Side-chain edits in a minibinder against an Asp23/Gls24 family protein

The target is an Asp23/Gls24 family envelope stress response protein from Lachnospiraceae.

Target sequence: MAENTFTVEEGVTVTDEVMAAIAGLAASDVEGISYIGNGLTRENISHAGASKLSKGIHIIREEDGSITVRLAVVLKYGYEVPKVCHEIQEKVKTNVTNMTGIQVKEVDIRIASVEVNSTGEQA

Starting binder sequence: NDPAESIRRFLRRFLRFLKDALDRDDEDAIRLFLATARFALRVFERNGGVGPDLLEEAREVMREAEEKLRRMEQ

Predicted complex (target, then binder):
């Protein structure tokens, strides 16, 4: 439990779960994401508990007190992958730092898949 | 751009999520978004960027969530 928390200042800590919620909300606002992890979307992220968030959002503590946020995503068909990933990285870095004061060293995006066009998917 | 406005926007969204979770009696979501709102509120109090109306609303919703969680653990 202690290694799952970050001390922001005396008597104030933040958990990995709280940081994952901030990161997930920030990422879910980016156009081009179909879902995060095992099905987190902008519409259902309010239904997520810590267990569901941990399937696709990982907080890694760096030696210098900063964090790396690792995201697993499925992207929508028809979007420019590098552009979507850049927007995710910027949104997550900015929002996590604004809310927690913790520096985000890196946002590492794993693209699990890109959705196929449903009209062109059938054989 | 404005850090204070960004913080207010996040607090409003987290409170909305917490209210929705309360309406559904979703214990896991209530716990998560109560923890998130608590943290956001501590950040806001330290920085002084939250207006008195939003601060009062946040405390009221959080109190409701704490009471509901207490009842659910029985």
């Amino acid at each position: 439990m202690a290694e799952n928390t970050f001390t922001v200042e005396e008597g104030v800590t933040v958990t990995d779960e709280v940081m994952a919620a901030i990161a997930g909300l920030a990422a879910s606002d980016v156009e081009g994401i179909s879902y995060i992890g095992n099905g987190l979307t902008r519409e259902n992220i309010s239904h997520a508990g810590a267990s569901k968030l941990s399937k696709g959002i990982h907080i890694i503590r760096e030696e210098d007190g900063s964090i790396t946020v690792r995201l697993a995503v499925v992207l929508k068909y028809g979007y420019e992958v590098p552009k979507v990933c850049h927007e995710i990285q910027e949104k997550v870095k900015t929002n996590v730092t604004n809310m927690t004061g913790i520096q985000v060293k890196e946002v590492d995006i794993r693209i699990a898949s890109v959705e196929v066009n449903s009209t062109g998917e059938q054989a | 751009n404005d850090p204070a406005e960004s913080i207010r926007r996040f607090l409003r969204r987290f409170l909305r999520f917490l209210k929705d979770a309360l309406d559904r009696d979703d214990e896991d979501a209530i716990r998560l978004f109560l923890a998130t709102a608590r943290f956001a509120l501590r950040v806001f109090e330290r920085n002084g960027g939250v207006g008195p109306d939003l601060l009062e609303e946040a405390r009221e919703v959080m109190r409701e969530a704490e009471e509901k969680l207490r009842r659910m653990e029985q």

All structures here are predicted, and every outcome is computed from their interfaces rather than measured.

The first variant, Phe10Asn, comes out ahead of the starting design in the prediction. Phe10, in the binder's first helix, lies against the target's Ile22, Leu25, Asn95 and Met99. The smaller asparagine gives up Ile22 and Leu25, keeps Met99 and forms a hydrogen bond with Asn95. An amide probably suits this partly polar spot better than a ring that cannot pair with Asn95. This variant becomes the baseline, the best design so far, on which further edits are made.

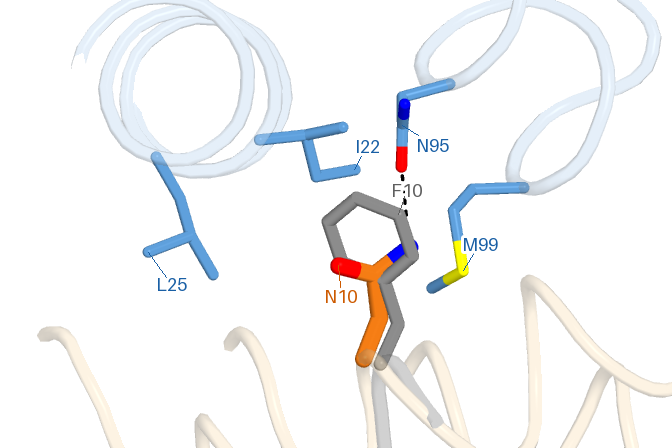
Phe10Asn beside target Ile22, Leu25, Asn95 and Met99, with the old side chain gray, the new one orange and the target's residues blue. The close-ups each come from a single predicted structure, whose polar contacts are dashed; the text goes by what most predictions agree on, which may be fewer bonds.

Leu32Met, in the binder's second helix, is expected to hurt. Both side chains meet target Glu17 and Leu53, but methionine trades the contact with Gly49 for one with Ala50. Branched leucine may fit this surface more closely than a longer, more flexible chain. A new hydrogen bond from binder Ser6 to target Asn95 does not make up the difference, and Leu32 stays.

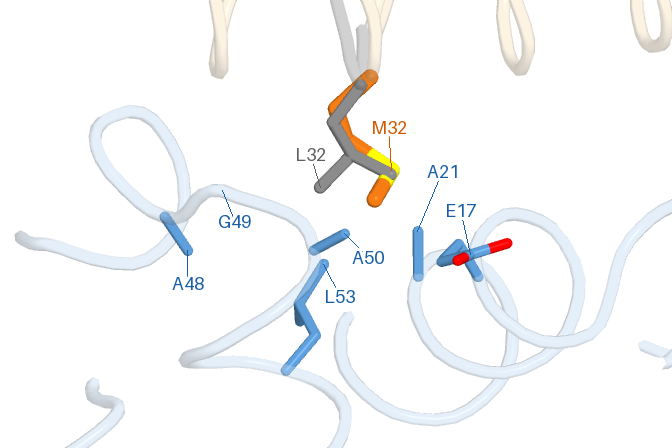
Leu32Met with target Glu17, Ala21, Gly49, Ala50 and Leu53.

With Arg24Lys, the design falls behind in the prediction. Arg24, in the first helix, rests against target His47 and hydrogen bonds both to it and to the backbone of Ser46. Lysine keeps the positive charge and the contact with His47 but makes neither bond. The reach and multiple donors of arginine's guanidinium group therefore seem to matter beyond its charge, and arginine is kept.

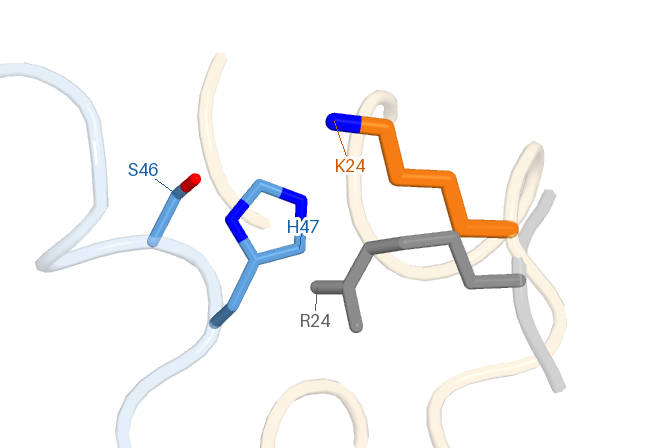
Arg24Lys with target Ser46 and His47.

Ser6Gly is predicted to hurt binding. Serine, early in the first helix, touches target Asn98, whereas glycine has no lasting contact. Elsewhere, binder Arg42 gains target Val12 while binder Phe39 loses target Val18. The cost may come from the missing side chain or from glycine's tendency to loosen a helix. The baseline retains serine.

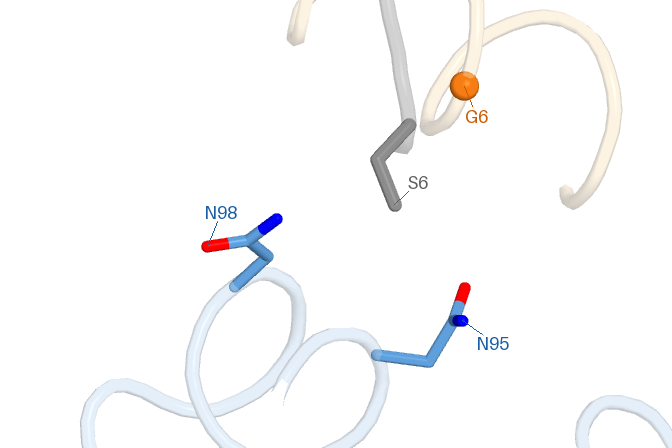
Ser6Gly with target Asn95 and Asn98.

The Asp28Leu variant comes out far behind in the prediction. Asp28, in the second helix, only grazes target Gly49, and with leucine there the binder can no longer be placed reliably on the target. So light a contact does not explain so large a loss. One possibility is that aspartate stabilizes the start of its helix, as it often does in proteins. The edit is dropped.

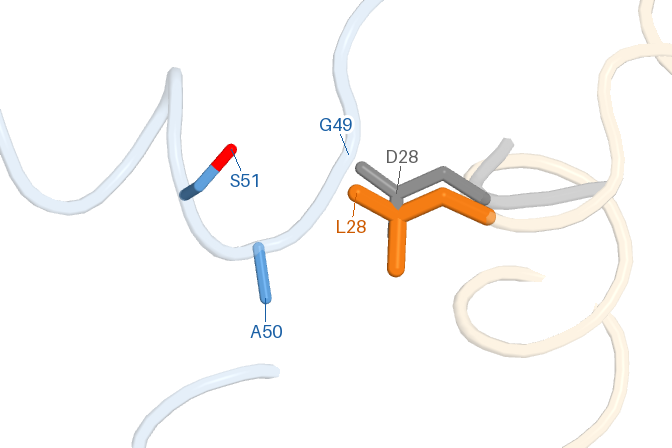
Asp28Leu, with the variant laid onto the earlier design's pose, near target Gly49, Ala50 and Ser51.

Phe33Trp puts the design far ahead in the prediction. Phenylalanine at this second-helix position contacts only target Ser46. Tryptophan keeps that contact, extends to Ala21 and makes hydrogen bonds with the backbone at Ser46 and Ala48. Its indole offers a broader face and an NH donor, a combination that plausibly suits a site with small side chains and accessible backbone. The gain comes even though binder Phe14 loses touch with target Ile22. Trp33 joins Asn10 in the baseline.

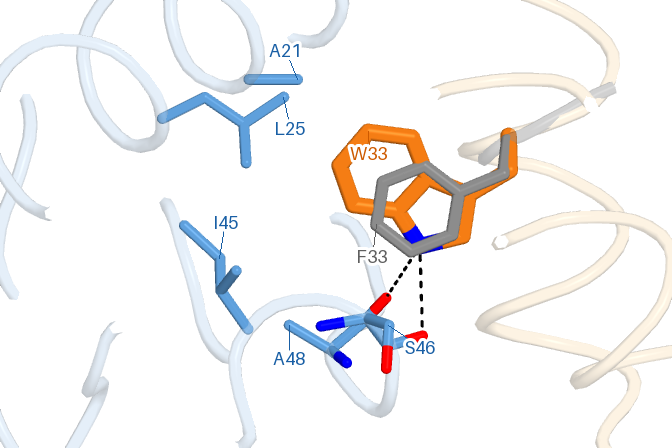
Phe33Trp with target Ala21, Leu25, Ile45, Ser46 and Ala48.

Pro3Arg is expected to help. Proline, near the binder's amino terminus, has no persistent partner on the target. Arginine reaches target Asn98, lying along it and hydrogen bonding to its backbone. Asn98 sits near the end of a helix, where free carbonyl groups tend to welcome a positively charged donor. The binder's Asn10 also regains its bond to target Asn95, which had lapsed in the baseline, and binder Phe39 picks up target Ile22, so the benefit may be spread across the interface. Arg3 is carried forward.

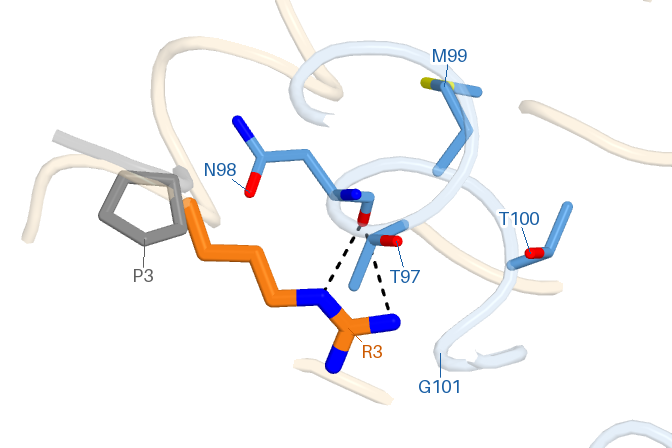
Pro3Arg with target Thr97, Asn98, Met99, Thr100 and Gly101.

Ser6Gln leaves the prediction about level. In the current baseline, serine only brushes target Asn95, Asn98 and Met99. The longer glutamine settles against Asn98 and hydrogen bonds to it. A bond at the edge of an interface may do little more than replace one to water, which could explain the lack of gain. The edit is not adopted.

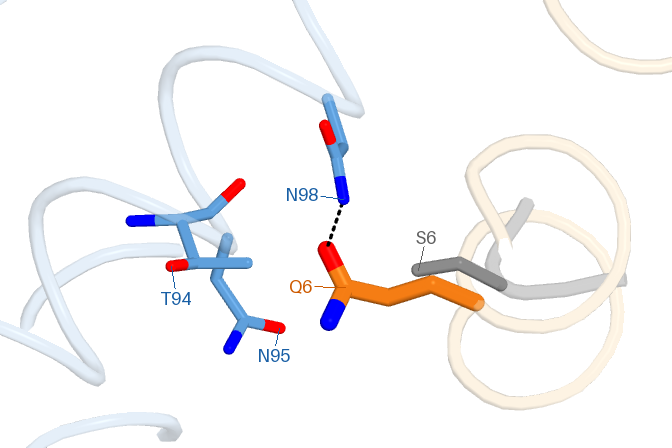
Ser6Gln with target Thr94, Asn95 and Asn98.

Asp53Glu makes little predicted difference. Neither acid holds a contact with the target from this position in the binder's third helix. Around target Glu9, binder Arg3 gains a salt bridge and binder Arg46 loses its close packing, with no net effect. Aspartate remains.

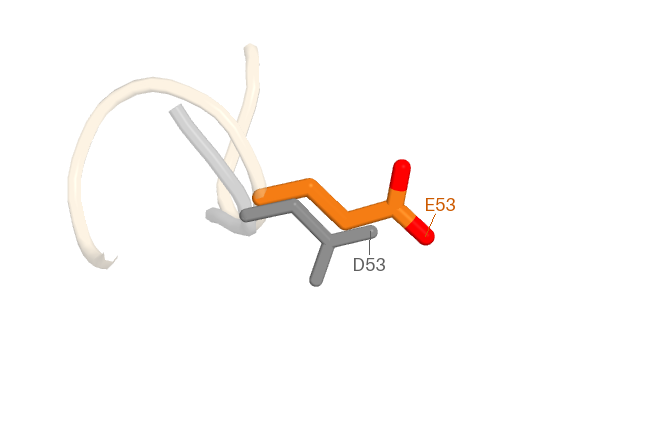
Asp53Glu, with no target residue close enough to be drawn.

Asp23Glu is likewise expected to be neutral. This first-helix position stays clear of the target with either side chain, and the charge is preserved. Binder Arg46 again eases away from target Glu9, suggesting that this packing can lapse at little cost. The baseline is unchanged.

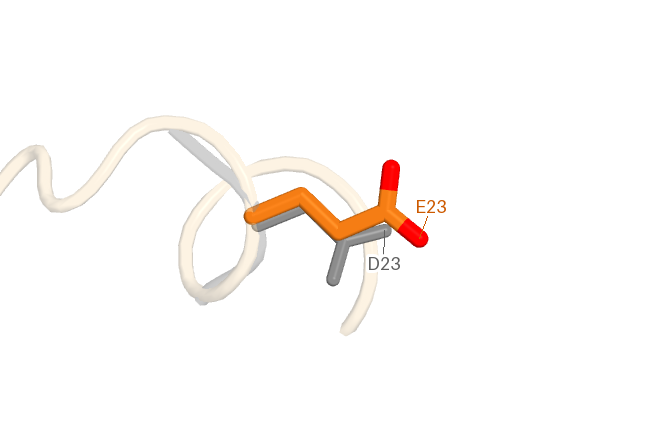
Asp23Glu, with no target residue near enough to show.

The Ser6His variant comes out roughly even with the baseline in the prediction. Histidine turns serine's glancing contacts with target Asn95, Asn98 and Met99 into firm ones and adds a hydrogen bond to Asn95, while binder Arg46 loses its packing against target Glu9. As with glutamine, extra contact brings no clear advantage. Position 6 seems to benefit from having a side chain without needing a large one, and serine stays.

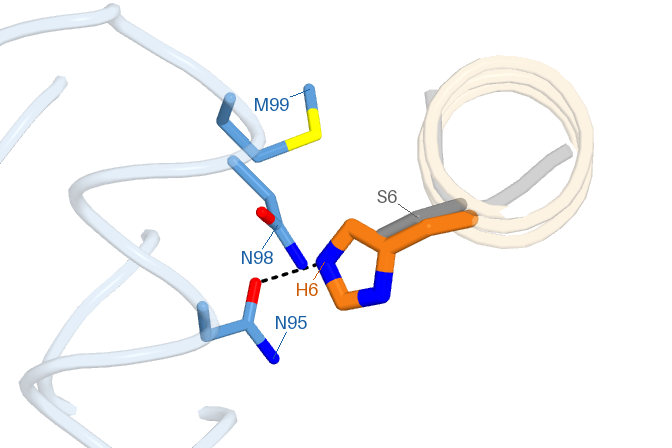
Ser6His with target Asn95, Asn98 and Met99.

Leu32Phe is expected to hurt severely. Leucine now sits against target Ala21, Gly49 and Leu53. The ring keeps Ala21 and Leu53 and adds Glu17 and Ala50, but loses Gly49, as methionine did. Neighboring binder Trp33 also loses its hydrogen bond to the backbone of target Ala48, and binder Arg46 slips from target Glu9. Gains by binder Ser6 and Phe17 do not compensate. Both replacements suggest that leucine's shape matters here, with the rigid ring perhaps also disturbing the seating of Trp33. Leucine is retained.

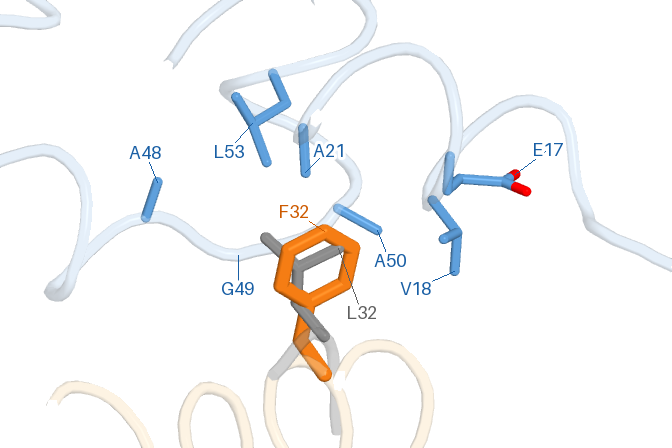
Leu32Phe with target Glu17, Val18, Ala21, Ala48, Gly49, Ala50 and Leu53.

With Ala29Phe, the design lands far behind in the prediction. Alanine, one helical turn before binder Trp33, skims the target from Ser46 to Gly49. Phenylalanine presses against His47, Ala48 and Gly49, and once again the bond between Trp33 and the backbone of target Ala48 disappears. Binder Ser6 gains contact with target Asn98 and binder Arg24 recovers a bond to target His47, but the ring probably crowds the segment that Trp33 needs to approach. Alanine stays.

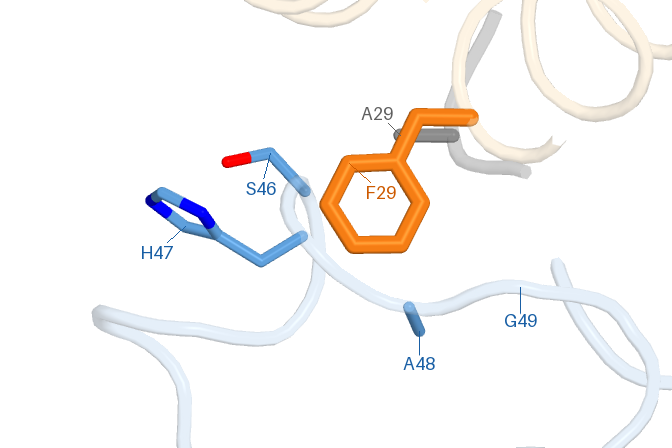
Ala29Phe with target Ser46, His47, Ala48 and Gly49.

Leu55Ile has no appreciable effect on the prediction. This third-helix position makes no sustained target contact before or after, and moving the branch point of its side chain leaves the interface as it was. The edit is set aside.

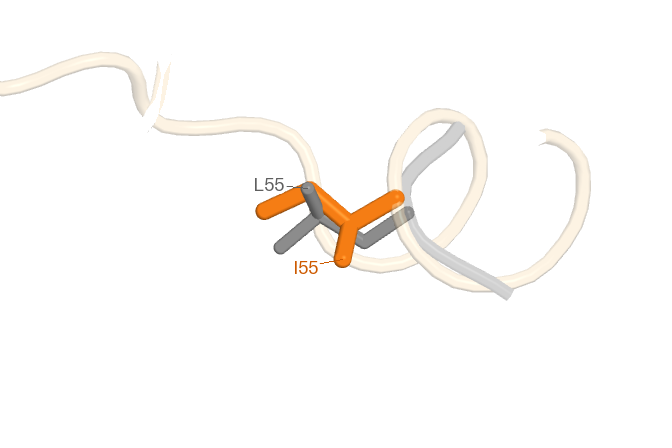
Leu55Ile, with no target residue within drawing range.

For Asp26Glu, the predicted outcome is about a tie. Aspartate, in the loop between the binder's first two helices, just reaches target His47. With one more methylene, glutamate lies against the histidine and hydrogen bonds to it. Binder Arg24 and Ala29 also gain interactions with target His47, and binder Phe17 with target Ile45. These additions do not explain the flat result, and the baseline keeps aspartate.

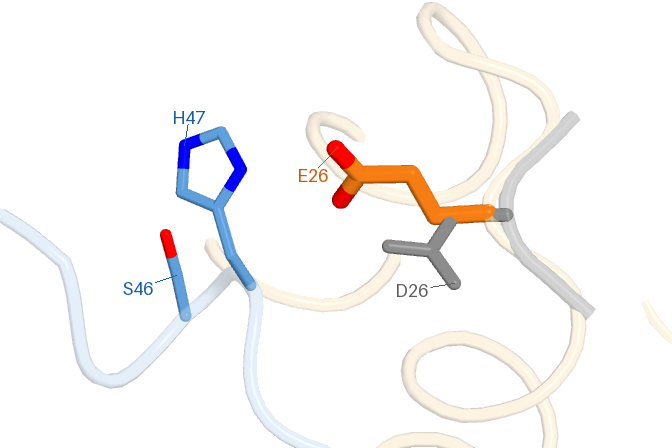
Asp26Glu with target Ser46 and His47.

Asp20Glu is expected neither to help nor to hurt. From the first helix, aspartate makes faint contact with target Ser46 and His47, and glutamate with Ser46 alone. Neither appears to contribute much, and the edit is not kept.

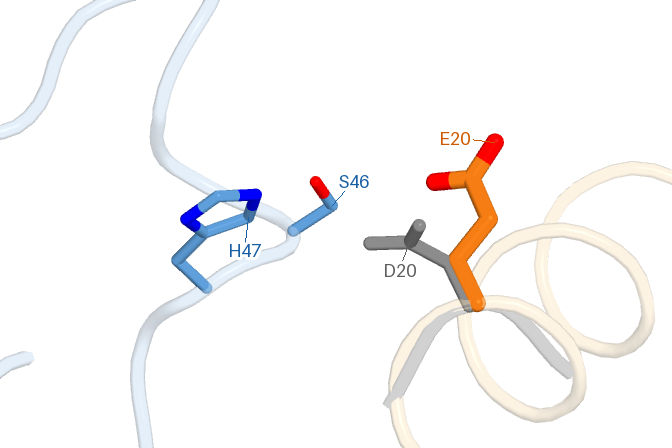
Asp20Glu near target Ser46 and His47.

The best design overall combines Phe10Asn, Phe33Trp and Pro3Arg. It comes out far ahead of the starting design in the prediction, and its interface is modelled with confidence.

Final binder sequence: NDRAESIRRNLRRFLRFLKDALDRDDEDAIRLWLATARFALRVFERNGGVGPDLLEEAREVMREAEEKLRRMEQ

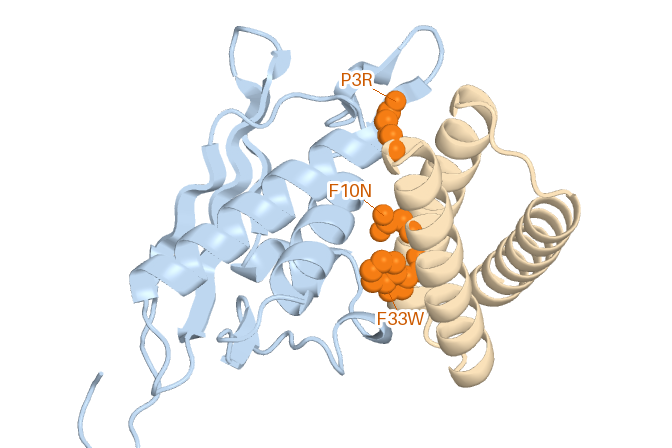
The whole final complex, with the target pale blue, the binder pale orange and the side chains that differ from the start as orange spheres.

Against this target, the predictions favor a hydrophobic center bordered by well-placed hydrogen bonds. Binder Phe39 lies among target Val8, Val12, Thr13, Val14, Val18, Ile22, Met99 and Thr100. Binder Phe14 and Phe17 cover target Leu25, binder Ile7 meets target Met99, and binder Thr36 meets target Val18. Salt bridges join binder Arg13 to target Asp29 and binder Arg46 to target Glu9. These positions are not edited here, so their importance is inferred from contacts alone.

Among the edited binder positions, the predictions favor tryptophan at 33, bonding to the target backbone at Ser46 and Ala48, with leucine at 32 and a small residue at 29 to leave it room. They favor asparagine at 10 opposite target Asn95, arginine at 3 reaching target Asn98, and arginine over lysine at 24 beside target His47. They disfavor phenylalanine at 29 or 32, methionine at 32, glycine at 6 and leucine in place of Asp28. Longer polar side chains at 6 and 26 add contacts without a predicted gain, and conservative swaps at 20, 23, 53 and 55 are expected to change little.